User: The target is a spore coat protein from Eubacteriales.

Target sequence: MQQMQQNNQPIQQGQAMLTSKNLTILEDMLNYESLNYKKLDMYAQNCNDPQLKDICNKAAQLHKQHFNMLFNYLNSHNKPAQQQ

Starting nanobody, numbered sequentially: QVKLQQSGGGLVQPGGSLRLSCAASESISGYYIMGWYRQAPGNQRELVATITSSGRTDYADSVKGRFTISRDNAKNTVYLQMNNLEPGDTAVYYCNLEVFTASGSVDDYWGQGTQVTVSS

The two are predicted to dock like this:
């Protein structure tokens, strides 16, 4: 099926609408949160100070929570067949 | 369960090139990050390069401009092209896959490790 090219016109699906610009921003945010989760998890594993290790683990979990919020938003607003 | 099969390591002279491969046993749906860590004896593990399910890449500063990560979705495989190799690149390279699930958990998979040795 036809895929929308890169432009600012909204993709209409009978649900919420995401423009190609907003979808790009959302994907960048997902990449940011998932990468920071991965890096902080690594820092926690490599850290030998218990207090700093705990801080890194907690920071990693916050990034995972933020990722999940964004991912759920994406799934509720970017239903199939209307993509760019 | 997803299994990661690595290949492509070995011995190479300084300035040489190697290409590492990491093949997943099945296609991965949803959002994921795949890439490589490396660890030399006596050193901490280092994140080297990543590629997400959307195609975004990230590199450690020590390998930027020399290493390139890429993906072939038809083969469920990621590649690490390593150019202009230096003795400091000597390590065991581990492929990693993290899958972000709808339940909010992260499923974590590791390859078996591939030795890369850069020596004259």
């Amino acid at each position: 099926m036809q895929q929308m090219q890169q432009n600012n016109q909204p993709i209409q699906q009978g649900q919420a609408m995401l423009t190609s610009k907003n979808l790009t921003i959302l994907e960048d945010m997902l990449n940011y949160e998932s990468l920071n989760y991965k890096k902080l998890d690594m820092y926690a594993q490599n850290c030998n100070d218990p207090q700093l290790k705990d801080i890194c683990n907690k920071a990693a979990q916050l990034h995972k929570q933020h990722f999940n919020m964004l991912f759920n938003y994406l799934n509720s607003h970017n239903k199939p067949a209307q993509q760019q | 369960q997803v299994k990661l099969q690595q290949s492509g390591g070995g011995l190479v002279q300084p300035g040489g090139s190697l290409r590492l491969s990491c093949a997943a046993s099945e296609s991965i749906s949803g959002y994921y990050i795949m890439g490589w860590y490396r660890q030399a004896p006596g050193n901490q593990r280092e994140l080297v390069a990543t590629i997400t399910s959307s195609g975004r890449t990230d590199y450690a500063d020590s390998v930027k401009g020399r290493f390139t990560i890429s993906r072939d979705n038809a083969k469920n495989t990621v590649y690490l092209q390593m150019n202009n190799l230096e003795p400091g690149d000597t390590a065991v390279y581990y492929c990693n896959l993290e899958v972000f699930t709808a339940s909010g958990s992260v499923d974590d998979y590791w390859g078996q490790g591939t030795q890369v040795t850069v020596s004259s």

All structures and binding effects here are computed rather than measured.

Is a candidate with Y31I and R56N worth synthesizing for tighter binding?

Reply: No, it is predicted to bind worse. In the starting design, CDR1's Tyr31 rests against the target's Leu30, Ser34, Phe67 and Phe71 and hydrogen-bonds to Asn31 and Ser34. CDR2's Arg56 forms a salt bridge with target Asp28. The candidate gives up both ring and charge and has no reliable pose, so either mutation could be responsible.

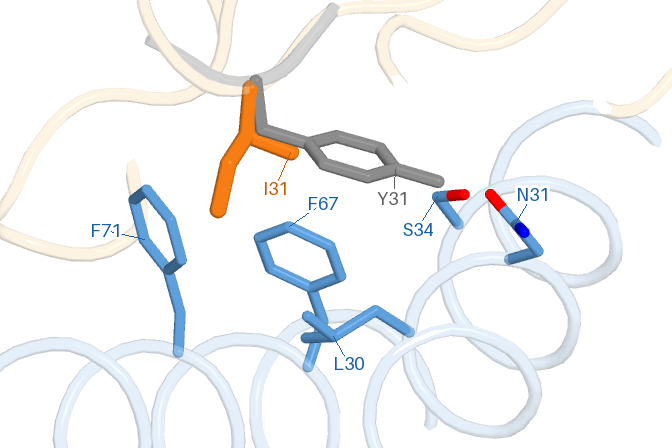
Y31I on the earlier pose near target Leu30, Phe67 and Phe71, with the old side chain gray, the new orange and target residues blue. Here and below, any dashes link polar atoms that lie close in one sampled model; a bond that most other predictions lack is treated as absent in the text.

User: Does E98I improve affinity?

Reply: No, predicted affinity drops. Glu98 in CDR3 makes a salt bridge with target Lys38. Isoleucine's placement is uncertain, but it offers that lysine's amino group no polar partner.

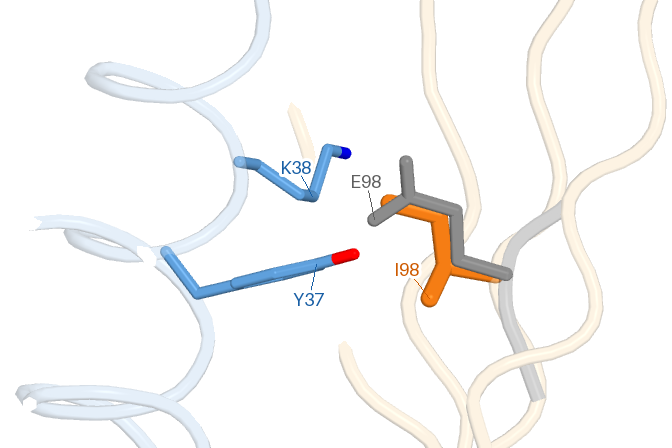
E98I beside target Tyr37 and Lys38.

User: Hypothetically, would F100I make binding worse or better?

Reply: Worse, by prediction. CDR3's Phe100 lies against target Ser34, Tyr37 and Phe67. No clear binding mode emerges with isoleucine, which may be too small to replace a flat ring against those aromatics.

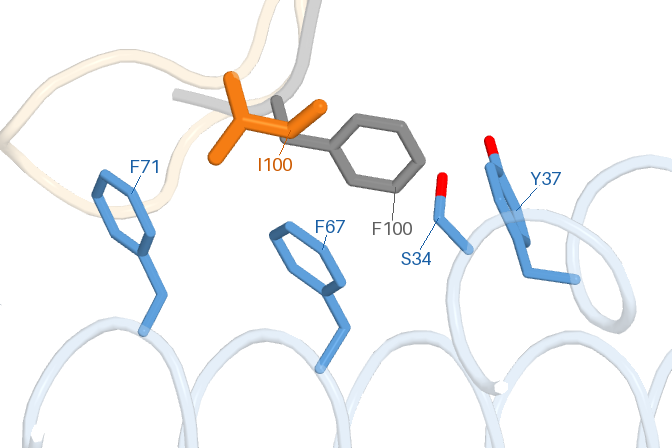
F100I among target Ser34, Tyr37, Phe67 and Phe71.

User: Evaluate Y31L against the baseline.

Reply: It is predicted to underperform the baseline, still the starting design, and its pose is unresolved. Leucine is hydrophobic but lacks both the hydroxyl and the ring that Tyr31 sets against target Phe67 and Phe71.

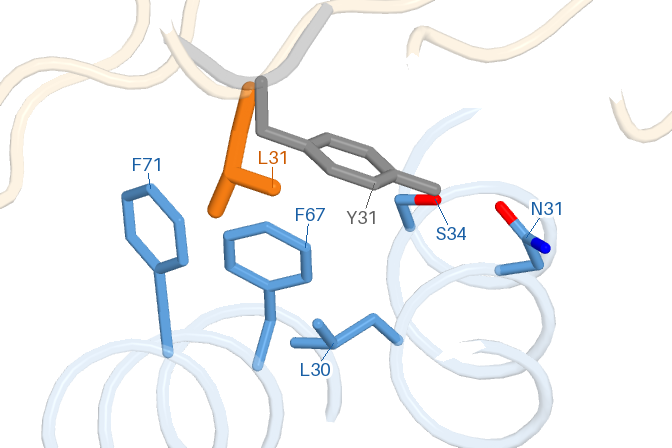
Y31L on the earlier pose, facing target Leu30, Phe67 and Phe71.

User: Is T52H worth making?

Reply: No, it is predicted to bind worse. CDR2's Thr52 hydrogen-bonds to target Asn31. Histidine can hydrogen-bond too, but its bulk may not fit; without a dependable pose, that remains a guess.

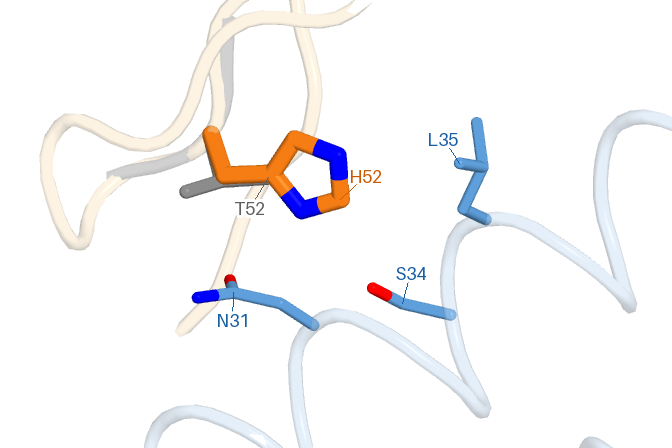
T52H on the earlier pose near target Asn31, Ser34 and Leu35.

User: Can you tell me whether D58N improves affinity?

Reply: Affinity is expected to fall. CDR2's Asp58 touches target Leu35 and pairs with Lys39. Asparagine keeps the shape without the charge, so the salt bridge likely matters, though the candidate's pose is uncertain.

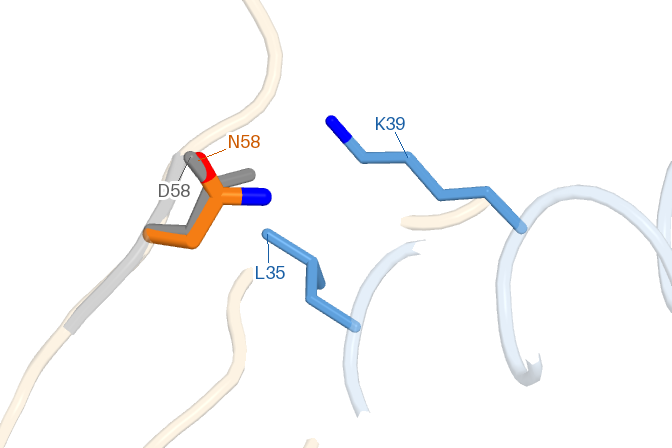
D58N on the earlier pose beside target Leu35 and Lys39.

User: Would I33T with T101E be worse or better?

Reply: Worse, as modelled, with no settled pose. CDR1's Ile33 contacts target Ser34 and Lys38, while CDR3's Thr101 has no consistent partner. Reduced packing or the added charge could be at fault.

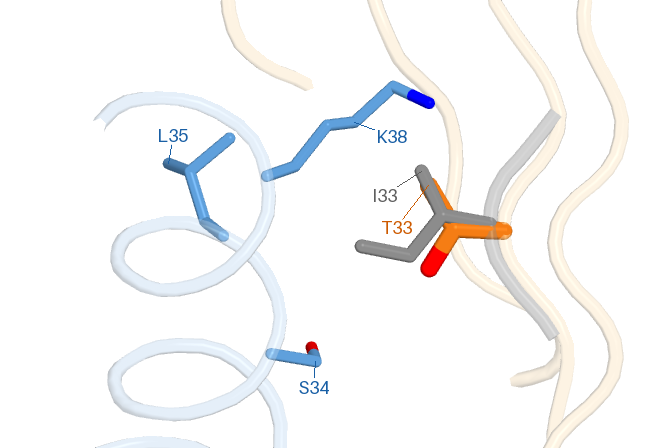
I33T on the earlier pose near target Ser34, Leu35 and Lys38.

User: How does Y31F compare with the baseline?

Reply: It is expected to outperform it, and becomes the new baseline. Phe31 gives up tyrosine's hydrogen bonds but fits against target Leu30, Asn31, Ser34, Phe67 and Phe71, while binder Ile33 shifts from target Ser34 to Leu35. This largely hydrophobic patch apparently values the ring over the hydroxyl.

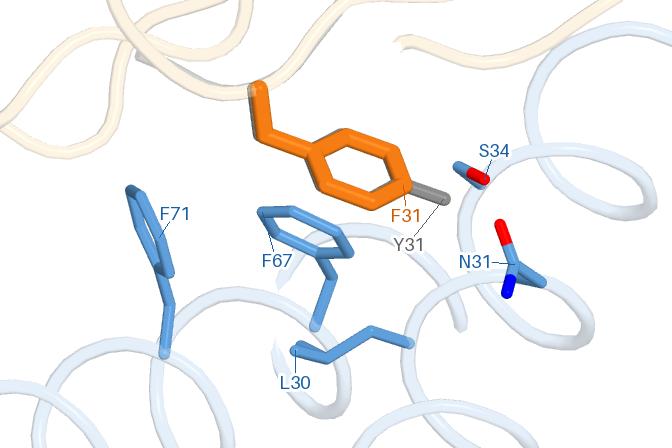
Y31F among target Leu30, Asn31, Ser34, Phe67 and Phe71.

User: Is R56Q with D58R worth synthesizing?

Reply: No, it is predicted to bind far worse and cannot be placed reliably. The mutations remove the charges that pair with target Asp28 and Lys39, and the new Arg58 could repel that lysine. Their separate costs are unknown.

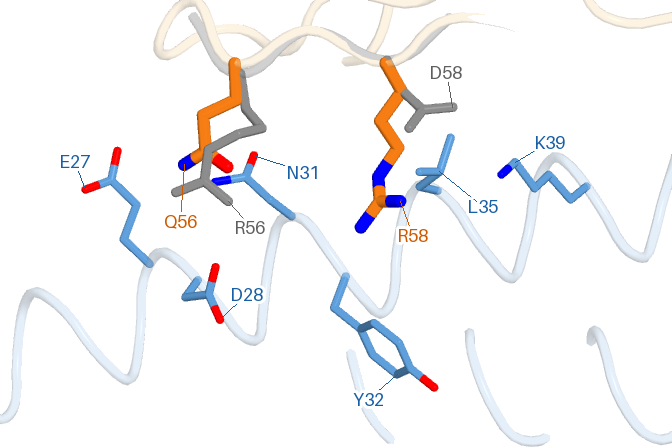
R56Q and D58R on the earlier pose near target Asp28, Asn31, Leu35 and Lys39.

User: Does G104L raise affinity?

Reply: No, computed affinity drops sharply. The backbone of CDR3's Gly104 hydrogen-bonds to target Asn68. A bulky hydrophobic group may suit this polar spot poorly, but there is no trustworthy pose to show it.

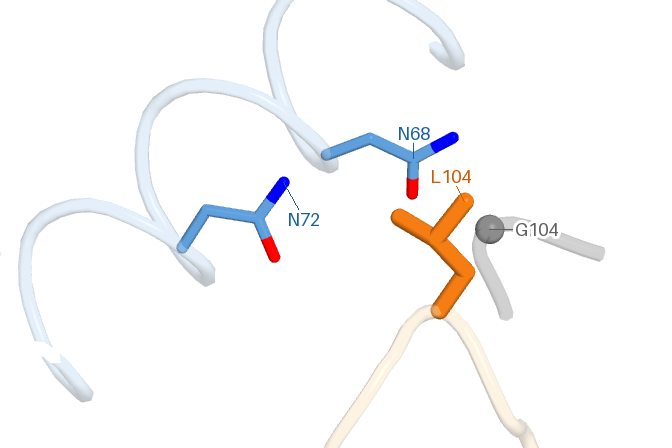
G104L near target Asn68 and Asn72.

User: Would G104D hurt or help?

Reply: It is predicted to help, and joins Y31F in the baseline. Asp104 loses the bond to target Asn68 and only grazes Gln61. Meanwhile, binder Phe100 and the backbone of Thr101 reach target Lys64, though Phe31 leaves target Phe71. The gain may come from the loop resettling, since aspartate's own contacts don't explain it.

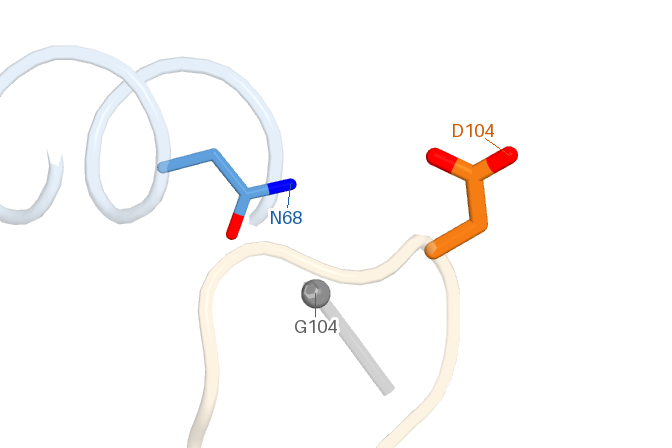
G104D near target Asn68, with the old binder laid onto the new pose.

User: Evaluate F31V together with I33L.

Reply: As modelled, it falls far below the baseline, with no convincing pose. Valine likely cannot cover target Leu30 and Phe67 as Phe31 does, but leucine also reshapes the side chain touching target Ser34 and Lys38, so the cause is unclear.

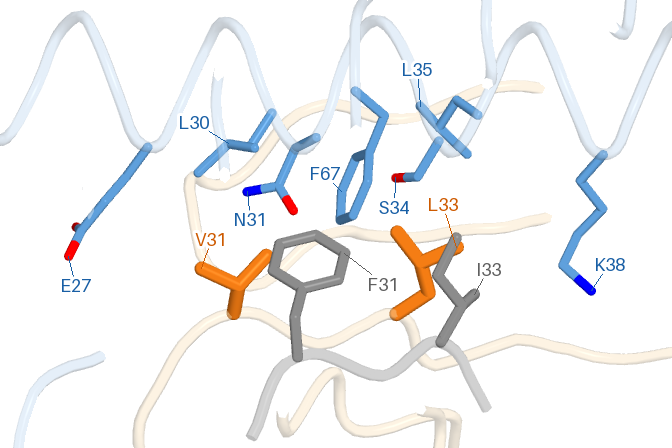
F31V and I33L facing target Leu30, Ser34, Lys38 and Phe67.

User: Is E98S worth making?

Reply: Yes, it is predicted to bind better, and it is carried forward. Ser98 replaces the salt bridge to target Lys38 with a hydrogen bond, and binder Asp108 takes over the charge pairing. That lysine gains contact with binder Phe100 and stops packing against binder Tyr37, Leu47 and Thr50. Given isoleucine's result, position 98 seems to need polarity rather than charge.

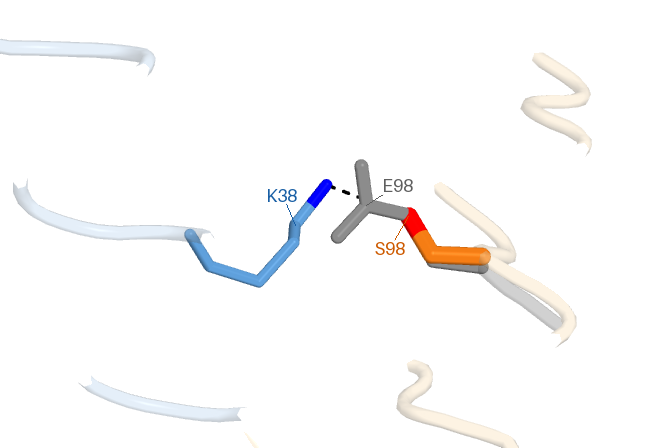
E98S beside target Lys38.

User: Does F100S improve affinity?

Reply: No, predicted affinity falls steeply. Phe100 now touches target Ser34, Tyr37, Lys38, Lys64 and Phe67. Serine yields no clear pose and presumably leaves much of that surface uncovered.

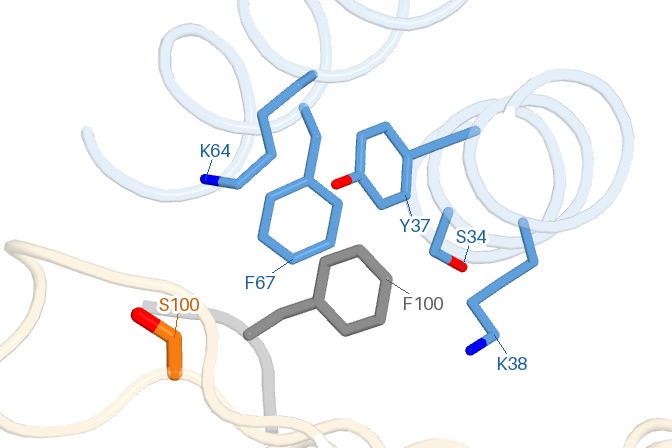
F100S on the earlier pose among target Ser34, Tyr37, Lys38, Lys64 and Phe67.

User: Hypothetically, is F31R worse or better?

Reply: Much worse, by prediction. Arg31 forms a salt bridge with target Glu27 and touches Phe67 and Phe71, but loses phenylalanine's packing against Leu30, Asn31 and Ser34. The charge pair apparently cannot compensate for the ring.

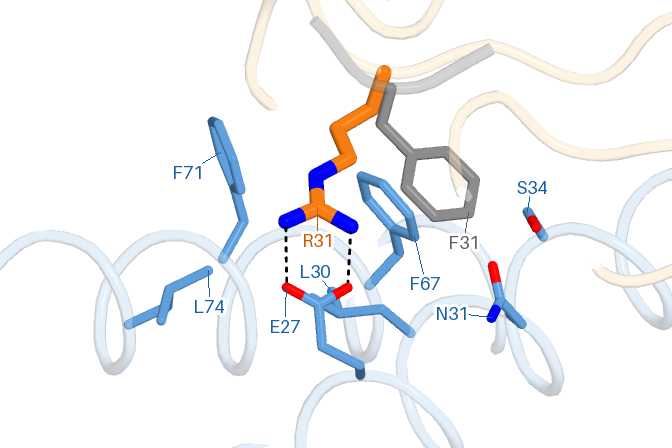
F31R among target Glu27, Leu30, Phe67 and Phe71.

User: Evaluate S54L with D104G against the baseline.

Reply: It is predicted to outperform the baseline, and replaces it. In CDR2, Leu54 trades serine's hydrogen bond to target Asn31 for packing against Glu27 and Asn31. The restored Gly104 only brushes target Lys64 and Asn68, while binder Thr101 gains a backbone bond to Asn68 and Phe100 loses contact with target Lys38 and Lys64. Leucine's packing may help, but neither mutation can be credited alone.

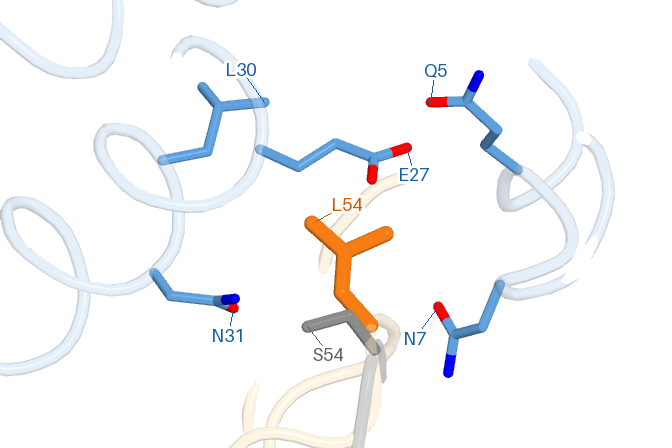
S54L near target Glu27, Leu30 and Asn31.

User: Is F31T with D108W worth synthesizing?

Reply: No, it is expected to bind far worse, and its pose is undetermined. Threonine removes the ring lying against target Leu30, Phe67 and Phe71, while tryptophan removes the CDR3 charge paired with target Lys38. Either loss could matter.

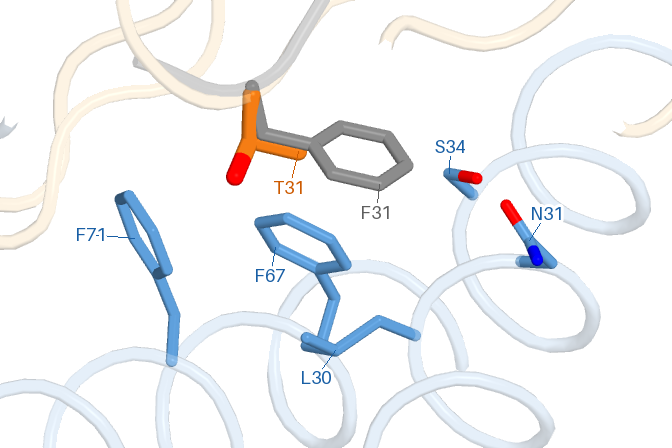
F31T on the earlier pose facing target Leu30, Phe67 and Phe71.

User: Which design is best overall?

Reply: The one carrying Y31F, S54L and E98S, with position 104 back to glycine. It is predicted to bind far better than the start, with a confidently modelled interface.

Final sequence: QVKLQQSGGGLVQPGGSLRLSCAASESISGFYIMGWYRQAPGNQRELVATITSLGRTDYADSVKGRFTISRDNAKNTVYLQMNNLEPGDTAVYYCNLSVFTASGSVDDYWGQGTQVTVSS

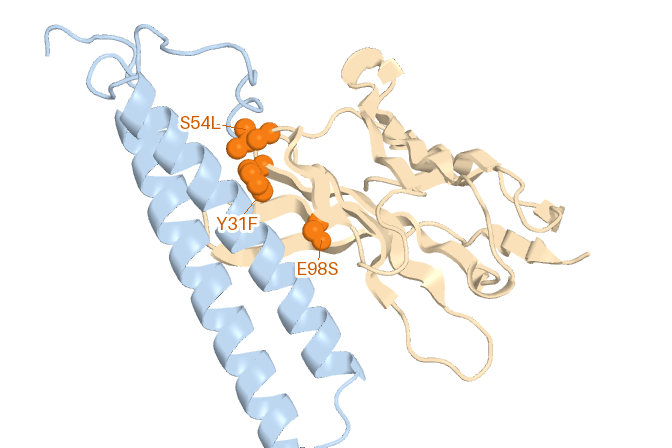
The final complex, with the target pale blue, the binder pale orange and side chains differing from the start as orange spheres.

User: What does this target want from a binder?

Reply: The predictions favor aromatic rings on its helical face: phenylalanine at binder position 31 against target Leu30, Phe67 and Phe71, and another at 100 against target Tyr37 and Phe67. They also favor complementary charges, with binder Arg56 opposite target Asp28 and binder Asp58 opposite target Lys39. Target Lys38 appears to want polar partners, supplied by binder Asn96, Ser98 and Asp108.

Near target Asn31, the favored design keeps a small hydrogen-bonding threonine at binder position 52 and has leucine at 54, whose individual benefit is unconfirmed. Position 104 accepts glycine or aspartate. Framework residues also take part, with binder Tyr37 and Leu47 against target Met42, and binder Gln44 and Arg45 at target Asn46.

The predictions argue against nonaromatic replacements at binder positions 31 and 100, histidine at 52, removing the charge at 58, and hydrophobic side chains at 98 or 104.